Designing a minibinder for bacterial 2-hydroxychromene-2-carboxylate isomerase

Target sequence: MTANLPIKFYFAYTSPFTYLAMSPAYELEECYRVRLCFIPYGVNIRQVYGGEVEARDERNRRKLRYLYLDARRLAAERGLIIRPPKRIFSARFAFYGGMCAADQGLFRPYADRVFERFWKRELAVEDPAALAAILAEIGADTSKFRRYIADEAAEAKPRLKACFAEAEHDQVFGVPTFIIEQERFWGYDRIDWVKRKLDKLELRRDEESQASPKEQQD

Starting binder: MSEWFESLSEDDQEALLDIVEDVLFDYAFAFLANEDADDDDADEFYDDAVDVVAELLDILLDLNPPSASQRRFLRDLVEERFDQFMRN

Backbone model:
Amino acid sequence: MTANLPIKFYFAYTSPFTYLAMSPAYELEECYRVRLCFIPYGVNIRQVYGGEVEARDERNRRKLRYLYLDARRLAAERGLIIRPPKRIFSARFAFYGGMCAADQGLFRPYADRVFERFWKRELAVEDPAALAAILAEIGADTSKFRRYIADEAAEAKPRLKACFAEAEHDQVFGVPTFIIEQERFWGYDRIDWVKRKLDKLELRRDEESQASPKEQQD
Amino acid sequence: MSEWFESLSEDDQEALLDIVEDVLFDYAFAFLANEDADDDDADEFYDDAVDVVAELLDILLDLNPPSASQRRFLRDLVEERFDQFMRN
Repeated sequence: MTANLPIKFYFAYTSPFTYLAMSPAYELEECYRVRLCFIPYGVNIRQVYGGEVEARDERNRRKLRYLYLDARRLAAERGLIIRPPKRIFSARFAFYGGMCAADQGLFRPYADRVFERFWKRELAVEDPAALAAILAEIGADTSKFRRYIADEAAEAKPRLKACFAEAEHDQVFGVPTFIIEQERFWGYDRIDWVKRKLDKLELRRDEESQASPKEQQD
Repeated sequence: MSEWFESLSEDDQEALLDIVEDVLFDYAFAFLANEDADDDDADEFYDDAVDVVAELLDILLDLNPPSASQRRFLRDLVEERFDQFMRN
């Protein structure tokens, strides 16, 4: 039996288009013989305007209002709620929690809760106790996360720096971004091209193996 | 004040300015989407932006956490760039 091809998925909890991409990303693992490697990235939408920050004017505000409308429109189609945050939040503790959850095979239930509650404005994402509560809810051991919070410099921050350095090495400039065999696919609207790439690699599962792991009969 | 910024390499200066503008874009998106923001909310946004900029300078550029005077420079820069980017 052929092992699943590892592919990279660069993400940020504070990116609305990454939130929109999470369910389609999970579906790639269901439909294709791939395994997503979720990698934190700390800069959300630097390159939305083709790599330039425009001078202050009304067109810039019109584009930003449109991006917000578009994200909410797409969210409604998928049954998701996107309420824009009232503040700029650091996501570093959320990333630390995600690393701890991933170490225990629980990244997906952790990430799903963080994304949903953050975008509903129901998560104090900068409060380590709130993130520890999410880890406890999913049955994860919280001791490593508590050590990360008590002394970030010992392991947590170096791990996060390594993720951001990996993104730089892969020439990532925004999220969501897939890397498949060194080819970049940037943006929620590029998921169809991801599927075309995976089809060309002949990685599509047959109908019997397309059920989710927890829906499989074994 | 600006002596710290001038002491950075040209590459680090450009990267710092890029980081500030990336964070401001996230801030501007949230600000525009929350049309009921007031002056106290704006002060919080600037302080939040400086905190995230400082975090990214460490992570992306290996720059030490900024001193109080360096944070004041970043705050002034964030406010200046926001006024130029969005409105006065």

All structures and binding outcomes here are computer predictions, not measurements.

1. Q: What does E55Y + F85E do to the starting binder? A: It is predicted to bind much more weakly, and no reliable placement is found. In the starting design, binder E55 hydrogen-bonds to target S90 and forms a salt bridge with target R92, while binder F85 rests against target L64. Removing that charge, or putting one beside the leucine, could be responsible.

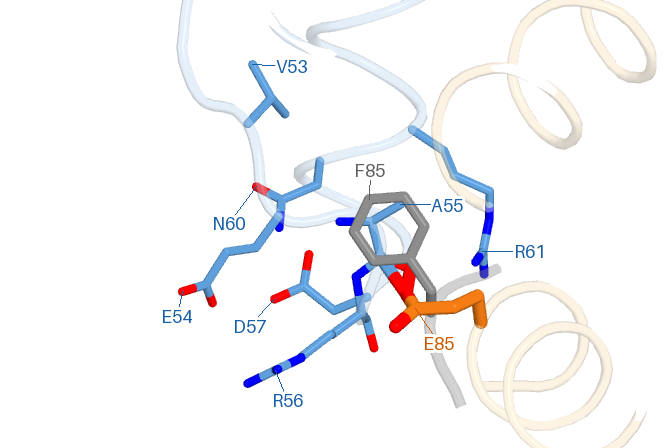
F85E near target R56, N60 and R61, with the old side chain gray, the new one orange and target residues blue. Each close-up shows one of several predicted models, with close polar atoms joined by dashes; the text goes by what most predictions agree on, which may be fewer bonds.

2. Q: How does F25D + F29P + M86A fare? A: The set is predicted to be very harmful, leaving the binder's position uncertain. It removes the helix 2 rings that lie against target L64, L67 and Y68, and shortens binder M86, whose backbone hydrogen-bonds to target R61. Their separate effects are unknown.

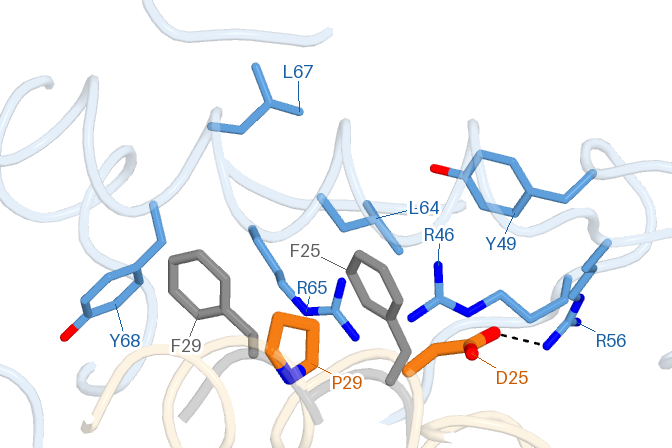
F25D + F29P with target L64, L67 and Y68.

3. Q: What about D83E + R87N, in helix 4? A: The pair is predicted to be harmless but no help, so the starting design stays. Binder position 83 makes no lasting contact either way. Asparagine at 87 removes a positive charge near target R61 but finds no partner of its own.

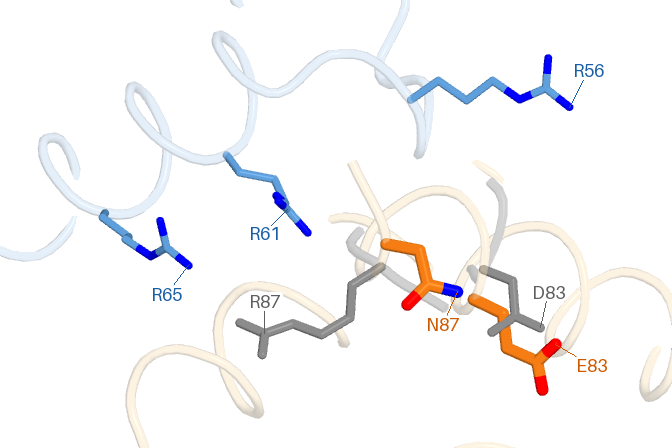
D83E + R87N near target R56, R61 and R65.

4. Q: What follows from E55Q + L56V, in helix 3? A: Predicted binding is far weaker, with no dependable arrangement of the complex. Glutamine keeps roughly the shape of glutamate but cannot form its salt bridge with target R92. Valine is shorter than leucine and may not reach target G42 and V43.

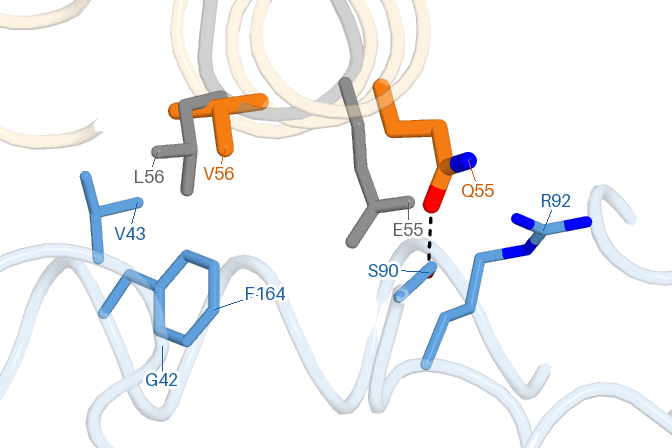
E55Q + L56V with target G42, V43, S90 and R92.

5. Q: How does E55I + R87V compare? A: This design is predicted to bind more weakly. Isoleucine still leans on target R92 but loses the salt bridge and the hydrogen bond to target S90, while the valine only grazes target R61. Since losing the binder's arginine was tolerated in step 3, position 55 is the likelier cause.

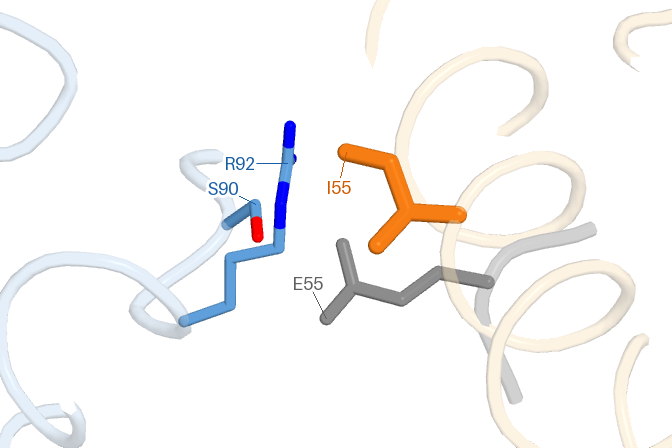
E55I with target S90 and R92.

6. Q: What happens with F25W + E55M + L56T + Q84D? A: The combination is predicted to be very harmful, and the binder finds no clear seat. The ring beside target L64 grows, the acid facing target R92 disappears, and the leucine against target V43 becomes smaller and polar. Binder Q84 had only brushed target R56. No single mutation can be blamed.

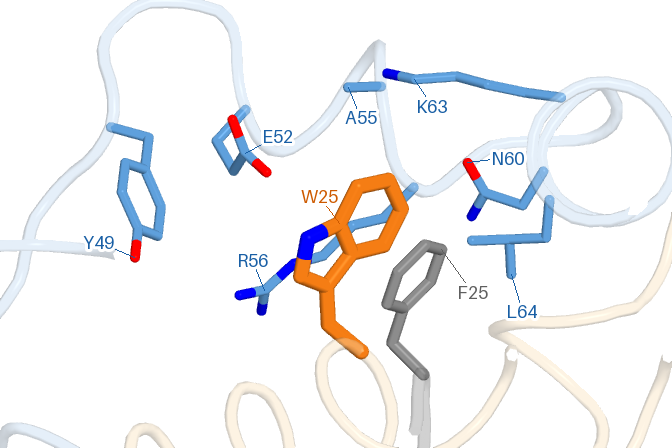
F25W near target Y49, R56 and L64.

7. Q: What is the effect of E14R + N88S? A: The binder is predicted to bind more tightly, and this becomes the best design so far. Binder position 14 has no steady contact before or after. At the binder's C-terminus, N88 only skimmed target R56, whereas S88 nestles against target D57 and E58, hydrogen-bonds to their backbone, and uses its own backbone to bond with target R61. The small hydroxyl side chain probably explains the gain.

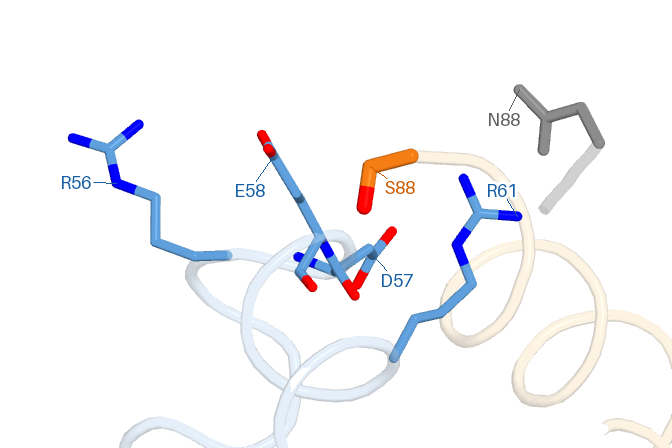
N88S near target D57, E58 and R61, with the old binder overlaid on the new pose.

8. Q: Where does D22Q + F25D + N34L lead? A: It is predicted to bind more weakly than the best design so far. Binder Q22 stays against target V43, and D25 trades nonpolar contacts with target Y49, L64 and L67 for salt bridges to target R46 and R56. Leucine at 34 cannot make asparagine's hydrogen bonds to target R121 and the backbone of target P85, and it loses contact, a plausible source of the decline.

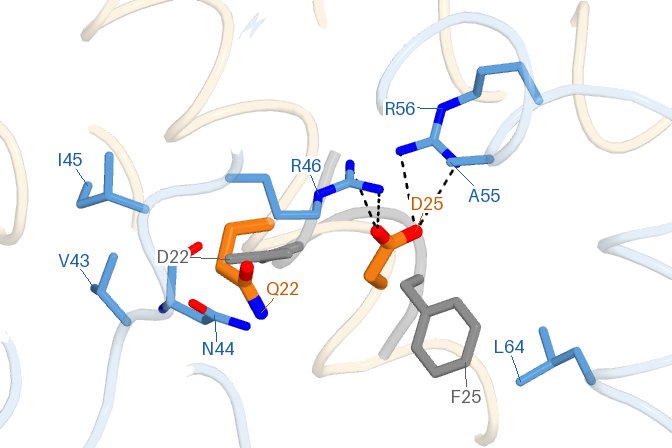
D22Q + F25D with target V43, N44, R46, R56 and L64.

9. Q: And A37E + D62G + F85Y + M86L? A: Together they are predicted to be harmful. Glycine gives up binder D62's salt bridge with target K161. Binder Y85 meets target R56 and R61 instead of N60 and L64, and binder L86 scarcely reaches target R61. Binder S88 also loses hold of target E58, while position 37 stays out of contact.

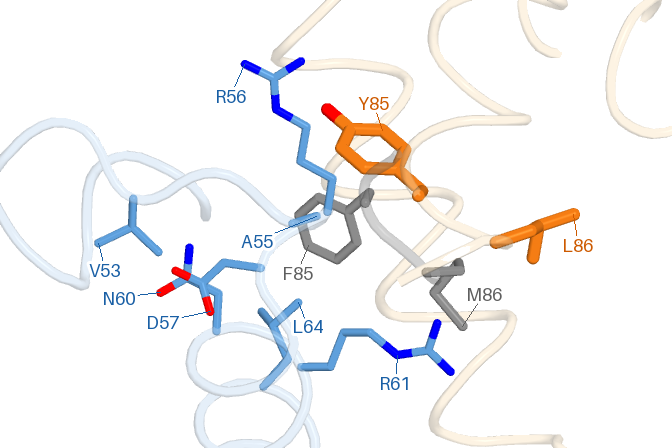
F85Y + M86L with target R56, N60, R61 and L64.

10. Q: What comes of A30D + N34V + D48G + R72Q? A: Much weaker binding is predicted. Binder D30 now meets target Y68, and V34 touches target K86 but loses asparagine's hydrogen bonds, echoing step 8. Glycine at 48 removes a salt bridge with target R87. Binder position 72 has no steady contact in either form.

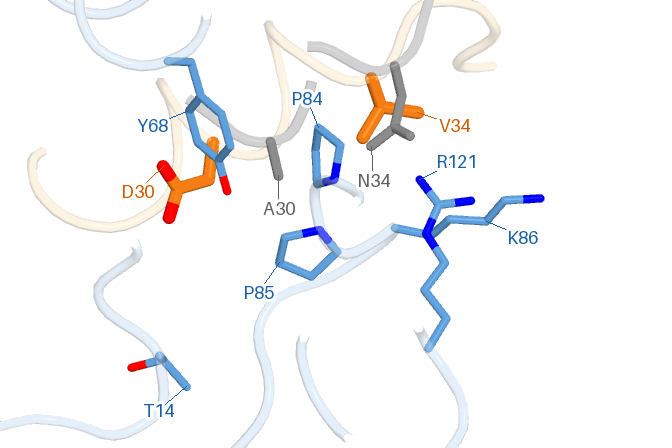
A30D + N34V with target Y68, P85, K86 and R121.

11. Q: How does M86A + S88G turn out? A: This pair is predicted to be very harmful. Binder A86 keeps the backbone hydrogen bond to target R61 but loses methionine's close fit against it. Glycine at 88 has no hydroxyl, and the bonds gained in step 7 vanish. Both mutations appear to loosen the same end of the binder.

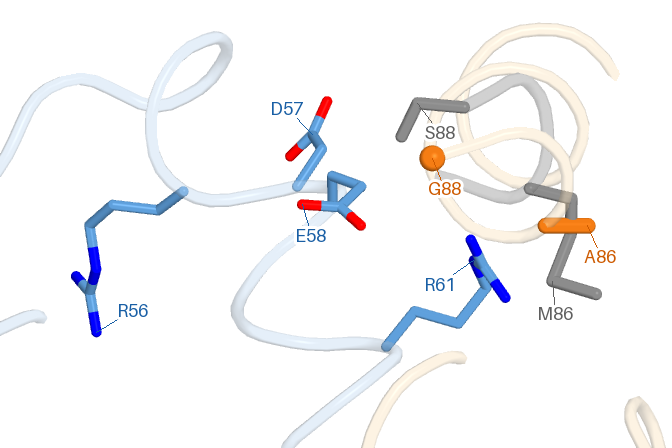
M86A + S88G with target D57, E58 and R61.

12. Q: What does A30L + D48G + M86E + S88N do? A: The design is predicted to bind far more weakly, and the binder shifts. Binder L30 reaches target Y68 and P85, but G48 drops the salt bridge to target R87. Binder E86 hardly meets target R61 despite their opposite charges, and restoring asparagine at 88 forfeits serine's hydrogen bonds.

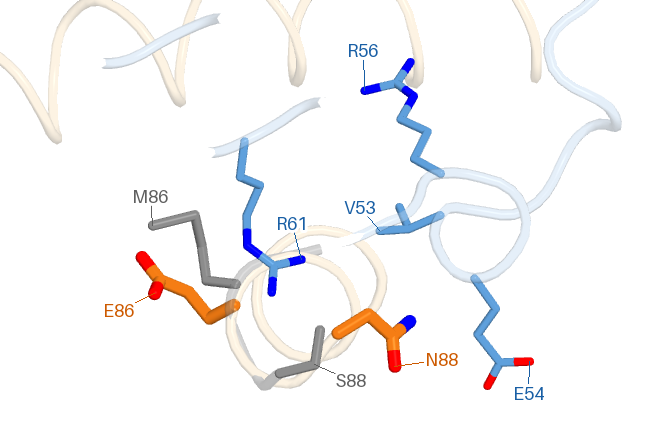
M86E + S88N near target R56 and R61, with the old binder overlaid on the new pose.

13. Q: What is the result of D18S + F25D + F29P + Q70G? A: The binder is predicted to bind much more tightly, and all four mutations carry forward. It shifts position, with binder S18 hydrogen-bonding to the backbone of target R46, D25 pairing with target R56, and P29 lying against target L64. Binder A30 now meets target Y68 and binder F31 meets target K86, while position 70 stays out of contact.

F25D + F29P also appeared in step 2, with the opposite outcome. Here binder M86 is intact and R14, S18, G70 and S88 are present, so the pair's value seems to depend on its surroundings.

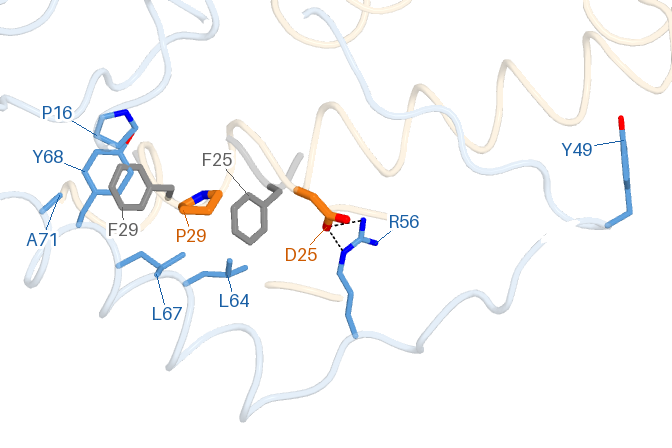
F25D + F29P with target R56, L64, L67 and Y68.

14. Q: How does L32Q + D48F + Q84N perform? A: It is predicted to be very harmful, and no trustworthy complex emerges. Binder D48 had paired with target R87 and bonded to the backbone of target I88, where a bulky ring may not fit. Binder Q84 had a backbone hydrogen bond to target R61, and L32 only lightly touched target R65. The cause remains open.

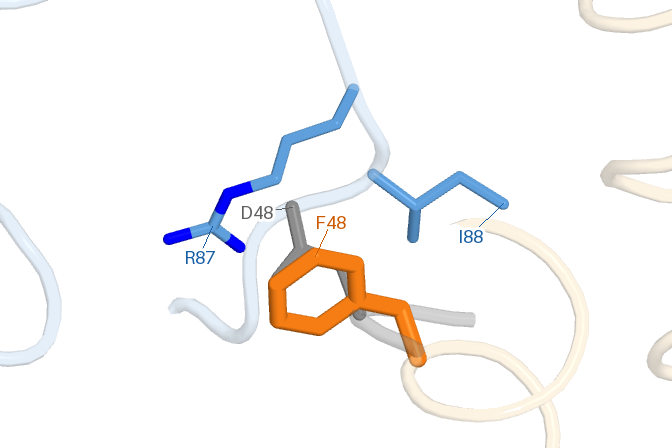
D48F with target R87 and I88.

15. Q: What about E55K + L60A? A: Predicted binding weakens sharply. Lysine sets a positive charge beside target R92, replacing attraction with likely repulsion, and the hydrogen bond to target S90 goes. Alanine is too short to keep binder L60's nonpolar contact with target I45 and F164.

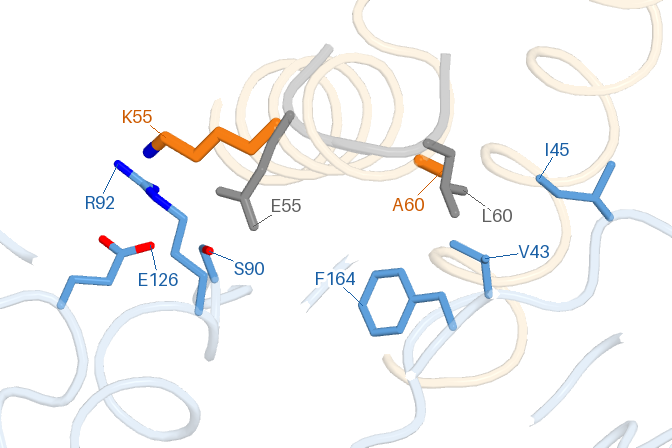
E55K + L60A with target I45, S90, R92 and F164.

16. Q: What happens with D22Q + Y27N + D48G? A: The set is predicted to be helpful, giving a new best design so far. Binder Q22 keeps contact with target V43 and the hydrogen bond to the backbone of target N44. Binder N27 lets go of target T14 but stays against target I88. G48 loses the salt bridge to target R87, while binder F45 gains contact with that arginine and binder V23 with target I88.

Smaller side chains may let this loop of the target sit closer, though the contacts do not settle it. D22Q and D48G both appeared in weaker designs earlier, so neither guarantees a gain.

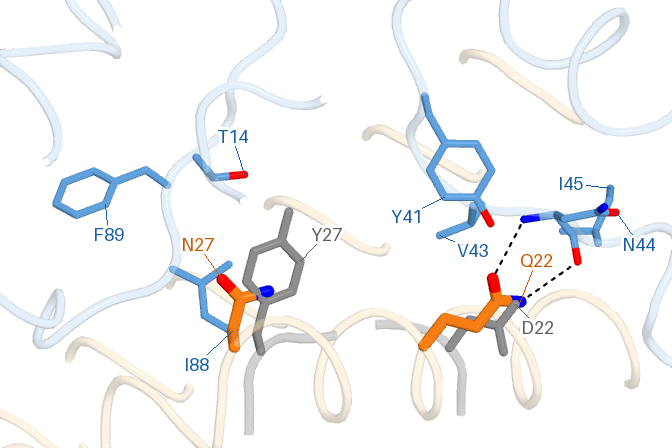
D22Q + Y27N with target T14, V43, N44 and I88.

17. Q: What does N27V + A30N + S88D bring? A: The design is predicted to bind much more weakly. Binder V27 still touches target I88, and N30 adds target P85 to its contact with target Y68. However, binder N34 loses its hydrogen bonds to the backbone of target P84 and P85, perhaps crowded out by the larger residue at 30. Binder D88 also brings a negative charge close to target E58.

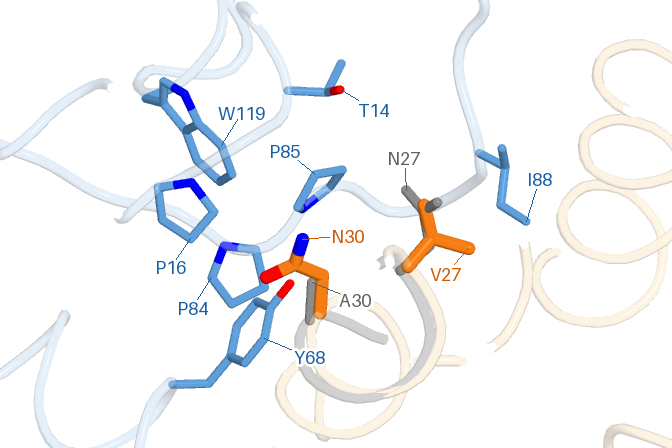
N27V + A30N with target Y68, P84, P85 and I88.

The best design overall comes from step 16. It carries E14R + D18S + D22Q + F25D + Y27N + F29P + D48G + Q70G + N88S, has a confidently modelled interface, and is predicted to bind much more tightly than the starting binder.

Final binder: MSEWFESLSEDDQRALLSIVEQVLDDNAPAFLANEDADDDDADEFYDGAVDVVAELLDILLDLNPPSASGRRFLRDLVEERFDQFMRS

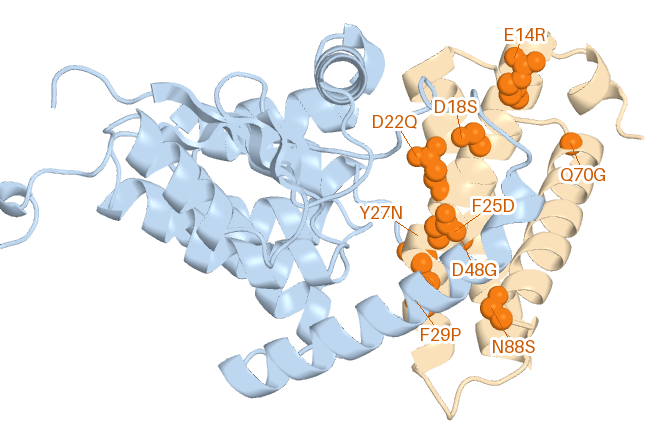
The final complex, with the target pale blue, the binder pale orange and side chains that differ from the start as orange spheres.

What does this target want from a binder? The predictions favor glutamate at binder position 55, facing target S90 and R92, and asparagine at 34, bonding to target R121 and the backbone of target P84 and P85. Every design replacing either does worse, although always alongside other mutations. Acids at binder positions 36, 41, 58 and 62 complement target K86, K157 and K161.

They also favor nonpolar side chains at binder positions 56, 59 and 60 against target V43, I45 and F164, at 23, 45 and 52 around target I88, and at 85 beside target L64. Small residues suit the rest: proline at 29 and alanine at 30 by target Y68, and serine at 88 near target R61. Aspartate at 25, proline at 29 and glycine at 48 are favored only in certain combinations.

The predictions argue against a positive charge facing target R92, an acid beside target E58, a bulky ring at binder position 48, enlarging binder A30, or replacing binder M86.